The target was the H15 domain of Arabidopsis thaliana HMG-Y-related protein A: SLPPYPQMIMEAIESLNDKNGCNKTTIAKHIESTQQTLPPSHMTLLSYHLNQMKKTGQLIMVKNNYMKPD

The starting antibody Fv, numbered sequentially along each chain (H: heavy, L: light, no prefix for target residues), was: VH: QVQLVESGGGVVRPGRSLRLSCAASGFTLSTYRMNWVRQAPGKGLEWVAYILIGDGRKYYRDSVKGRFTISRDDSKNTLYLQMNSLRTEDTAVYYCARMGNGYDDDGRISLGMDVWGLGTTVTVSS VL: DIVMTQSPLSLSVTPGEPASISCRSSQSLIDEDGNDDLDWYLQKPGHSPQLLIYLVSERYSGVPDRFSGSGSGTEYTLKISRVEAEDVGVYYCMQLEDGKITFGQGTKLEIK

Predicted starting complex, target first:
Amino acid sequence: SLPPYPQMIMEAIESLNDKNGCNKTTIAKHIESTQQTLPPSHMTLLSYHLNQMKKTGQLIMVKNNYMKPD
Amino acid sequence: QVQLVESGGGVVRPGRSLRLSCAASGFTLSTYRMNWVRQAPGKGLEWVAYILIGDGRKYYRDSVKGRFTISRDDSKNTLYLQMNSLRTEDTAVYYCARMGNGYDDDGRISLGMDVWGLGTTVTVSS
Amino acid sequence: DIVMTQSPLSLSVTPGEPASISCRSSQSLIDEDGNDDLDWYLQKPGHSPQLLIYLVSERYSGVPDRFSGSGSGTEYTLKISRVEAEDVGVYYCMQLEDGKITFGQGTKLEIK
């Protein structure tokens, strides 16, 4: 079954390993390439969880790119 | 069947400690944001703490910060609330609650607190 | 911290009639993407709370369509189009915009 979005987001950021972080579209495409089936609300759920992770300090956003905080 | 069961409540004097447990069945607790929410007698709901998926980052309401610790034991699929330096204003029924991820193993869709336990009662009195 | 203020705190409704409960936040709940997030919960007498509405207007599985949520920014409303006996209890709104969770003080709904 599909992993939770926070786990998929962190895996995407870690796997892509971009020093400048990853924007939402890049993260979405990574998840789409690694999962066979996604819910119809994929982009809504991705956006929701990215925002929640930012609010809780699990991620920071710089110029539309998401990355792990230092 | 998805279920949460709290335990560990009791009657204690101010300044003492209690540890609450919340056993989860029917889902993997570590893959959801988990909450403790309390309700004083005759009063409304009050969030206490949550623990996040992944690194297990923890957040607390200000009035319990430094006194309460939320944690989980993944091998037992159990959430805990260690409550130290208890005060009379901590008297309440304590619920554990699961925050939905947008979908779950039973096919239901939720981004709110969609599974609640029955609660365990903590009474702090002299 | 964000304060959630509900009104009314209590209401008594004739069966079959509508009910409306409002929830006001001390700060805007709109995020950077222009979306807001607010939940509604019902606690029936003697029971644990149960989820009714998430993301302002999305009904949770099994919640009858007579329940609807609306609002934006600082003002949100839960409406029950035709109140039934099973709707008795205390309704709470809840926000999670600032990384913490805050409930409103509750609205008790009774049947006349």

All structures and outcomes here were computed with a structural model, so they are plausible predictions that no experiment has checked.

Trial 1 made L:G99K in CDR-L3, where the glycine had only grazed K55. The predicted consequence was slightly stronger binding, and this design became the reference, the best so far against which later edits were compared. The lysine rested against T56, and H:Y103 gained a hydrogen bond to S41. A long side chain probably reached surface that glycine could not.

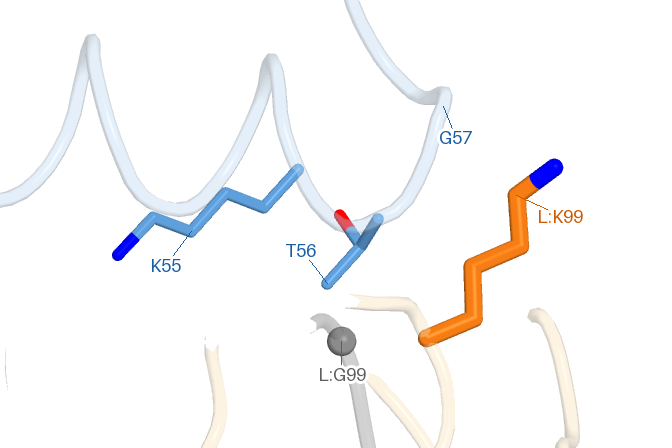
L:G99K beside K55, T56 and G57, with the old side chain in gray, the new one in orange and target residues in blue. Throughout, dashed lines are the polar contacts of just the one model drawn; the description keeps to bonds found in a majority of the models.

Trial 2 tried L:K99T, replacing the lysine that lay against T56. Should this edit be made, the model predicted, recognition of the target would deteriorate. Threonine only brushed K55, and H:Y103 lost its hydrogen bonds to S41. It was probably too short to reach T56, and the lysine stayed.

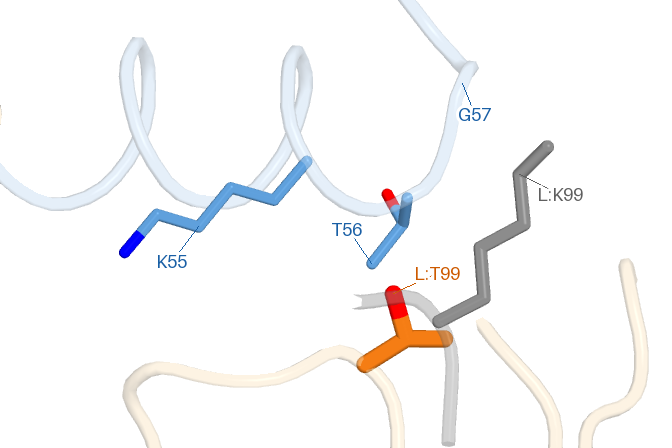
L:K99T with target residues K55, T56 and G57.

Trial 3 combined H:N101D+L:E97K. The CDR-H3 asparagine had a backbone hydrogen bond to H49, and the CDR-L3 glutamate a salt bridge to K55. With this pair, predicted affinity fell, and neither edit was kept. The aspartate retained the backbone bond and touched P4 and P6, but the salt bridge disappeared, as did the bond from H:R33 to Q52. Placing a positive charge beside K55 was a plausible cause, though the two effects could not be separated.

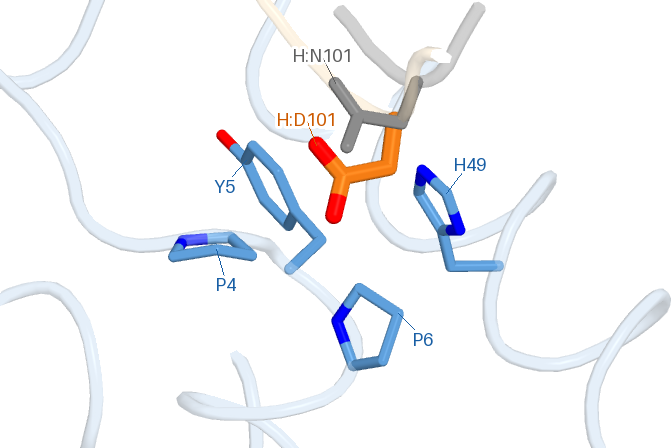
H:N101D among P4, Y5, P6 and H49.

Trial 4 took H:N101D alone, again at the residue whose backbone bonded to H49. The modelled result: binding probably deteriorated versus the reference, which was retained. The H49 bond survived, as a backbone interaction often can, but nearby H:Y103 lost its bonds to S41. The added charge may have unsettled an already acidic loop.

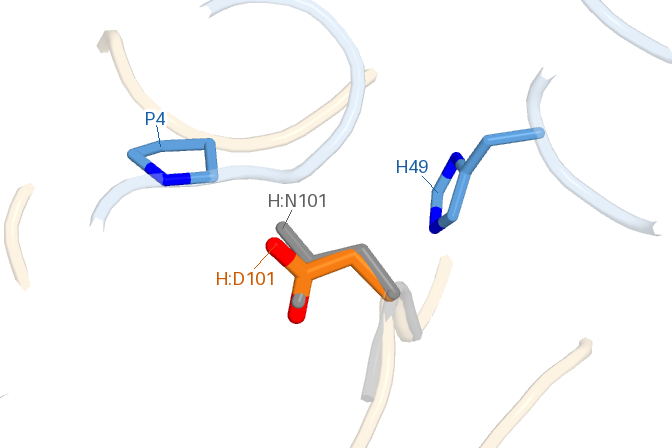
H:N101D next to P4 and H49.

Trial 5 paired H:R57Y+H:N101S. The CDR-H2 arginine had bonded to the G57 backbone and leaned on Q58, while the asparagine held its backbone bond to H49. With the reference as the baseline, predicted affinity stayed about level, and the pair was not adopted. Tyrosine lay against G57, and serine kept the H49 bond, touched P6 and bonded backbone to backbone with Y5. Losses such as the bond from H:R33 to Q52 may have offset those gains.

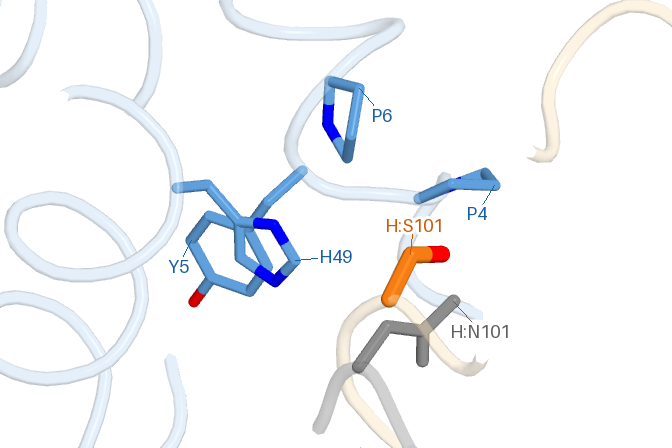
H:N101S with P4, Y5, P6 and H49.

Trial 6 made H:Y50Q in CDR-H2, at a tyrosine that only skimmed T56 in the reference. Against the target, this variant was predicted to perform far worse. The model could not place the complex reliably, so there were no new contacts to read. So light a contact hardly explained the loss, and the ring may instead have supported the surrounding loops.

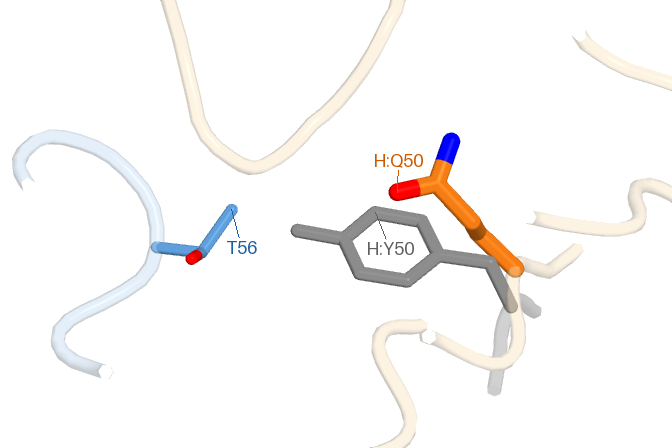
H:Y50Q near target residue T56.

Trial 7 introduced L:L96Q in CDR-L3, where leucine had marginal contact with Q52 and K55. The computed consequence was roughly preserved binding, and the reference stood. Glutamine bonded to Y48 and, through its backbone, to Q52, but L:L55 came off Y48 and L:D31 lost its bond to N51. The new polar contacts seemed merely to replace existing interactions.

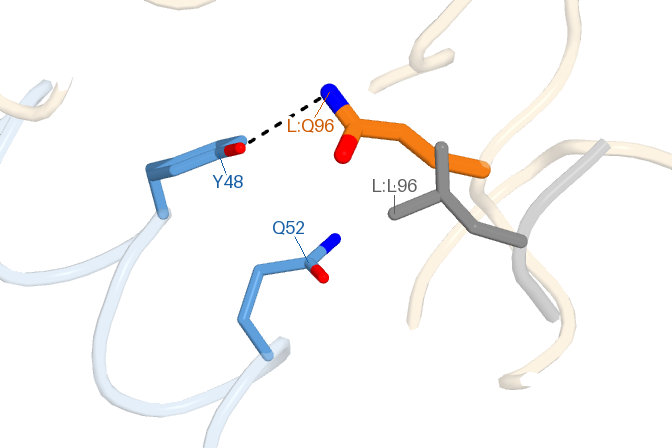
L:L96Q beside Y48 and Q52.

Trial 8 tried L:D33H, at a CDR-L1 aspartate that formed a salt bridge with K54. Were this edit made, recognition was expected to deteriorate, so the aspartate stayed. Histidine hydrogen-bonded to Y66 instead, and L:K99 lost its contact with T56. A mostly neutral ring was probably a poor substitute for a negative charge beside this lysine-rich stretch of target helix.

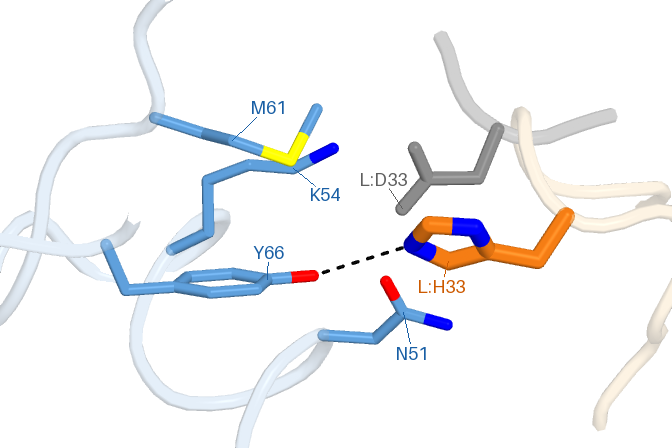
L:D33H with N51, K54, M61 and Y66.

Trial 9 combined H:L29S+H:T31S in CDR-H1. The leucine had no consistent target contact, and the threonine sat against P4. With both edits, predicted affinity rose slightly, and the pair entered the reference. H:S29 still made no lasting contact, and H:S31 only grazed P4. The contacts did not explain the gain, and neither edit could be credited alone.

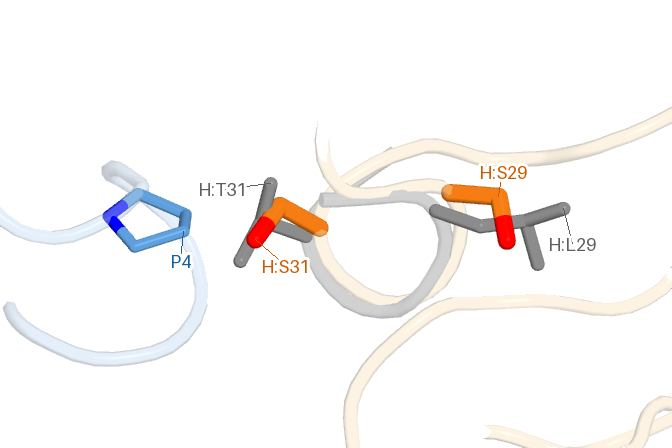
H:L29S+H:T31S with target residue P4.

Trial 10 made L:E97W, replacing the glutamate paired with K55. The prediction: binding held about steady versus the reference, which kept its glutamate. Tryptophan lay against K55, while L:D33 switched its salt bridge from K54 to K24. A broad ring can cover the hydrocarbon part of a lysine, which may have compensated for the lost charge pair.

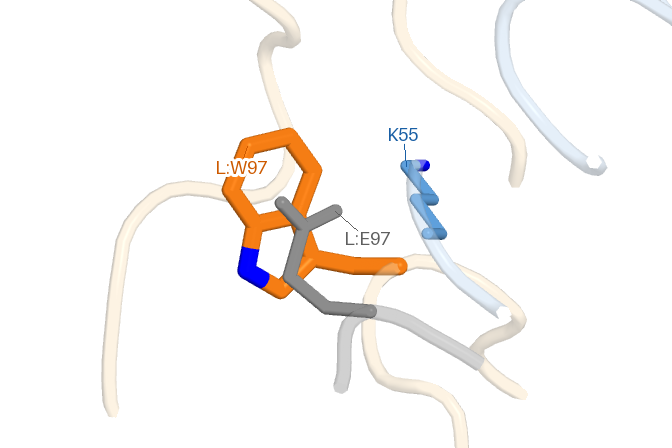
L:E97W beside K55.

Trial 11 introduced H:G102W+H:Y103N in CDR-H3. The glycine had just brushed L45, whereas the tyrosine contacted P39 and L45 and hydrogen-bonded to S41. Relative to the reference, the pair lowered predicted affinity sharply and was dropped. No dependable binding arrangement emerged. Crowding at the glycine position, loss of the tyrosine ring, or both could have disrupted the loop.

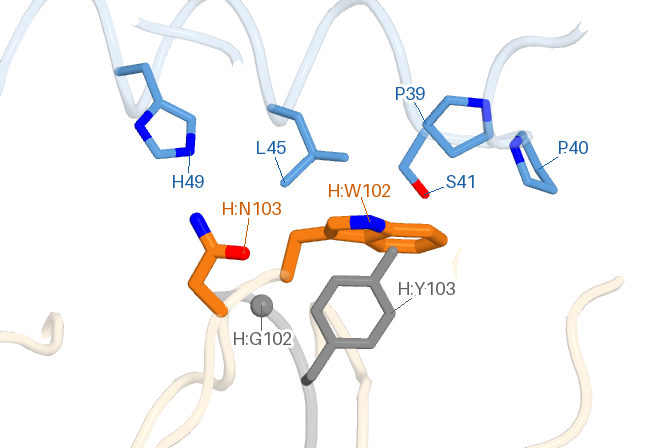
H:G102W+H:Y103N with P39, P40, S41, L45 and H49, the old binder overlaid on the new pose.

Trial 12 paired H:Y50N+H:G100A. The tyrosine had light contact with T56, and the CDR-H3 glycine with Y48. In the model, this variant performed far worse against the target than the reference did. Its placement was too uncertain to assign contacts. The result echoed H:Y50Q and fitted a structural role for that ring, although the added methyl at H:100 might also have hurt.

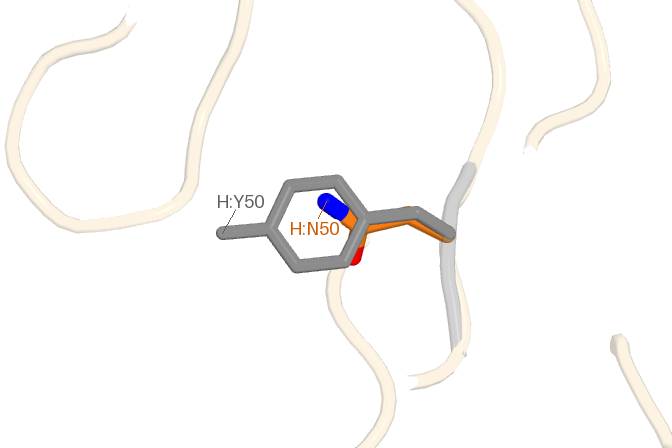
H:Y50N, with the old binder overlaid on the new pose and no target residue near enough to draw.

Trial 13 made H:I109H, at a CDR-H3 isoleucine that rested on S41. The predicted consequence was much stronger binding, and this became the reference. Histidine itself had no persistent target contact. Elsewhere, H:D105 gained a bond to S1, H:Y103 met L2 and H:R57 settled against G57, while the H:Y103 bond to S41, the L:D37 bond to Q52 and the L:K99 contact with T56 were lost. The benefit was probably indirect, perhaps from the loop shifting toward the target's N-terminus.

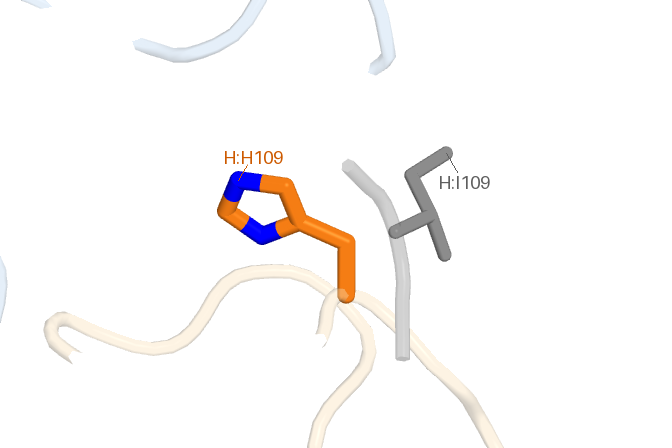
H:I109H, with the old binder superimposed on the new pose and no target residue within drawing range.

Trial 14 combined H:S31T+L:E97Q. The serine now sat against P4, and the glutamate still paired with K55. With these edits, modelled affinity fell steeply, and both were discarded. Threonine kept the P4 contact, but glutamine scarcely reached K55, and H:I53 and H:D55 lost their bonds to Q58. Losing hold of K55 would fit the lysine and tryptophan results at L:97, but the threonine could have contributed.

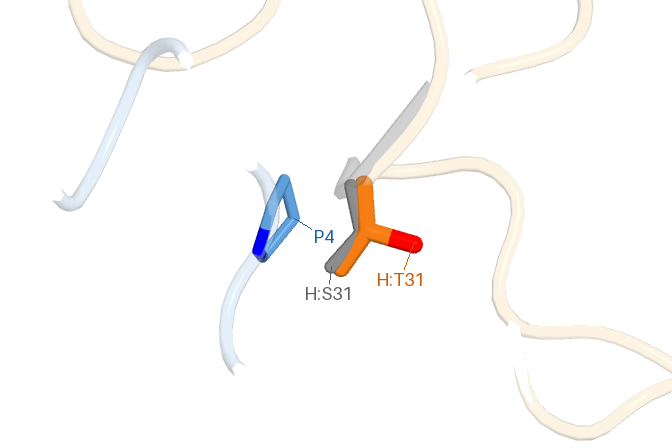
H:S31T next to P4.

Trial 15 tried the reversion L:K99G, at a lysine that by now only skimmed K55. Should it be made, recognition was predicted to continue essentially unaltered, and the reference kept the lysine. Glycine made the same faint contact. The lysine's earlier advantage had probably depended on reaching T56, which it no longer did.

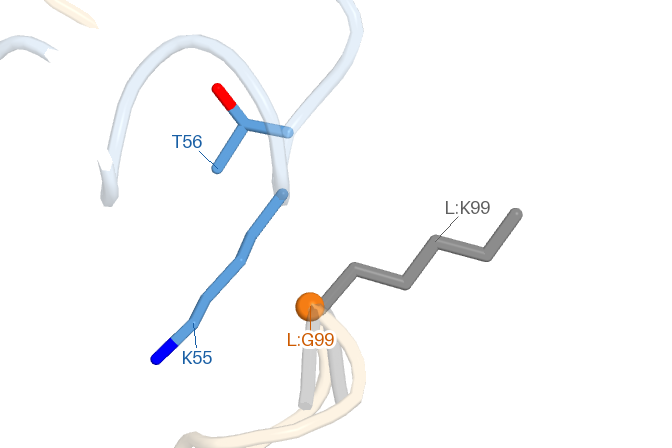
L:K99G near K55 and T56.

Trial 16 made H:I53D in CDR-H2, where isoleucine lay against P6 and its backbone bonded to Q58. The computed result: binding deteriorated greatly versus the reference. Aspartate still touched P6, but both its backbone bond and the H:D55 bond to Q58 were gone. A charge was probably costly to bury against proline, especially so close to another aspartate.

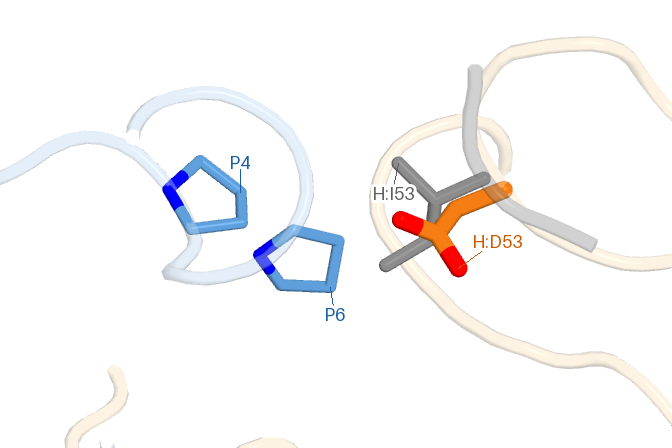
H:I53D beside P4 and P6.

The best design overall came from trial 13, carried H:L29S+H:T31S+H:I109H+L:G99K, and was predicted to bind far better than the start: VH: QVQLVESGGGVVRPGRSLRLSCAASGFTSSSYRMNWVRQAPGKGLEWVAYILIGDGRKYYRDSVKGRFTISRDDSKNTLYLQMNSLRTEDTAVYYCARMGNGYDDDGRHSLGMDVWGLGTTVTVSS VL: DIVMTQSPLSLSVTPGEPASISCRSSQSLIDEDGNDDLDWYLQKPGHSPQLLIYLVSERYSGVPDRFSGSGSGTEYTLKISRVEAEDVGVYYCMQLEDKKITFGQGTKLEIK

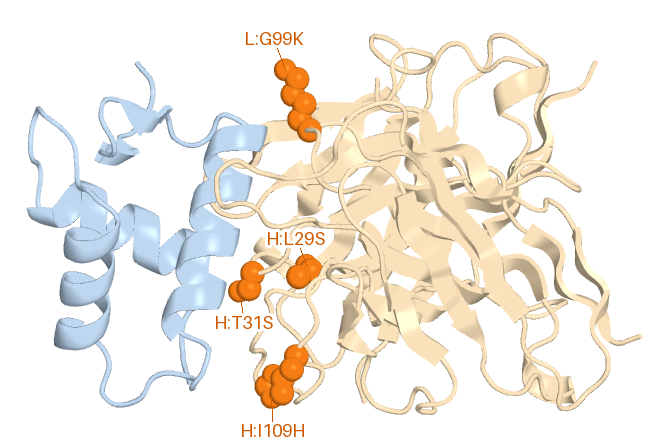
The whole final complex, with the target in pale blue, the binder in pale orange and side chains that differ from the start as orange spheres.

Taken together, the predictions favored acidic light-chain residues facing the target's lysines, with L:E32 at K54, L:E97 at K55 and aspartate retained at L:33. Tryptophan was tolerated at L:97. The preferred interface put hydrophobic side chains on the neighboring surfaces: H:I53 on P6, H:L52 on T56 and Q58, H:L111 on L45 and Y48, and L:L55 on Y48. Hydrogen bonds ran from H:R33 to Q52, L:D37 to Y48, the H:N101 backbone to H49, and H:D55, H:R57 and H:Y59 to the T56 to Q58 stretch, although many of these positions were never varied.

In CDR-H3, the model strongly preferred histidine to isoleucine at H:109, with aromatic H:Y103 against L2 and P39 and polar H:D105 reaching S1. The CDR-H1 serines offered a small joint gain, and L:K99 ended up dispensable. The predictions argued against a negative charge at H:53 and probably H:101, histidine at L:33, and small polar replacements for H:Y50, even though that ring made little target contact. On the evidence of paired edits only, they also discouraged lysine or glutamine at L:97 and replacing H:G102 and H:Y103 together.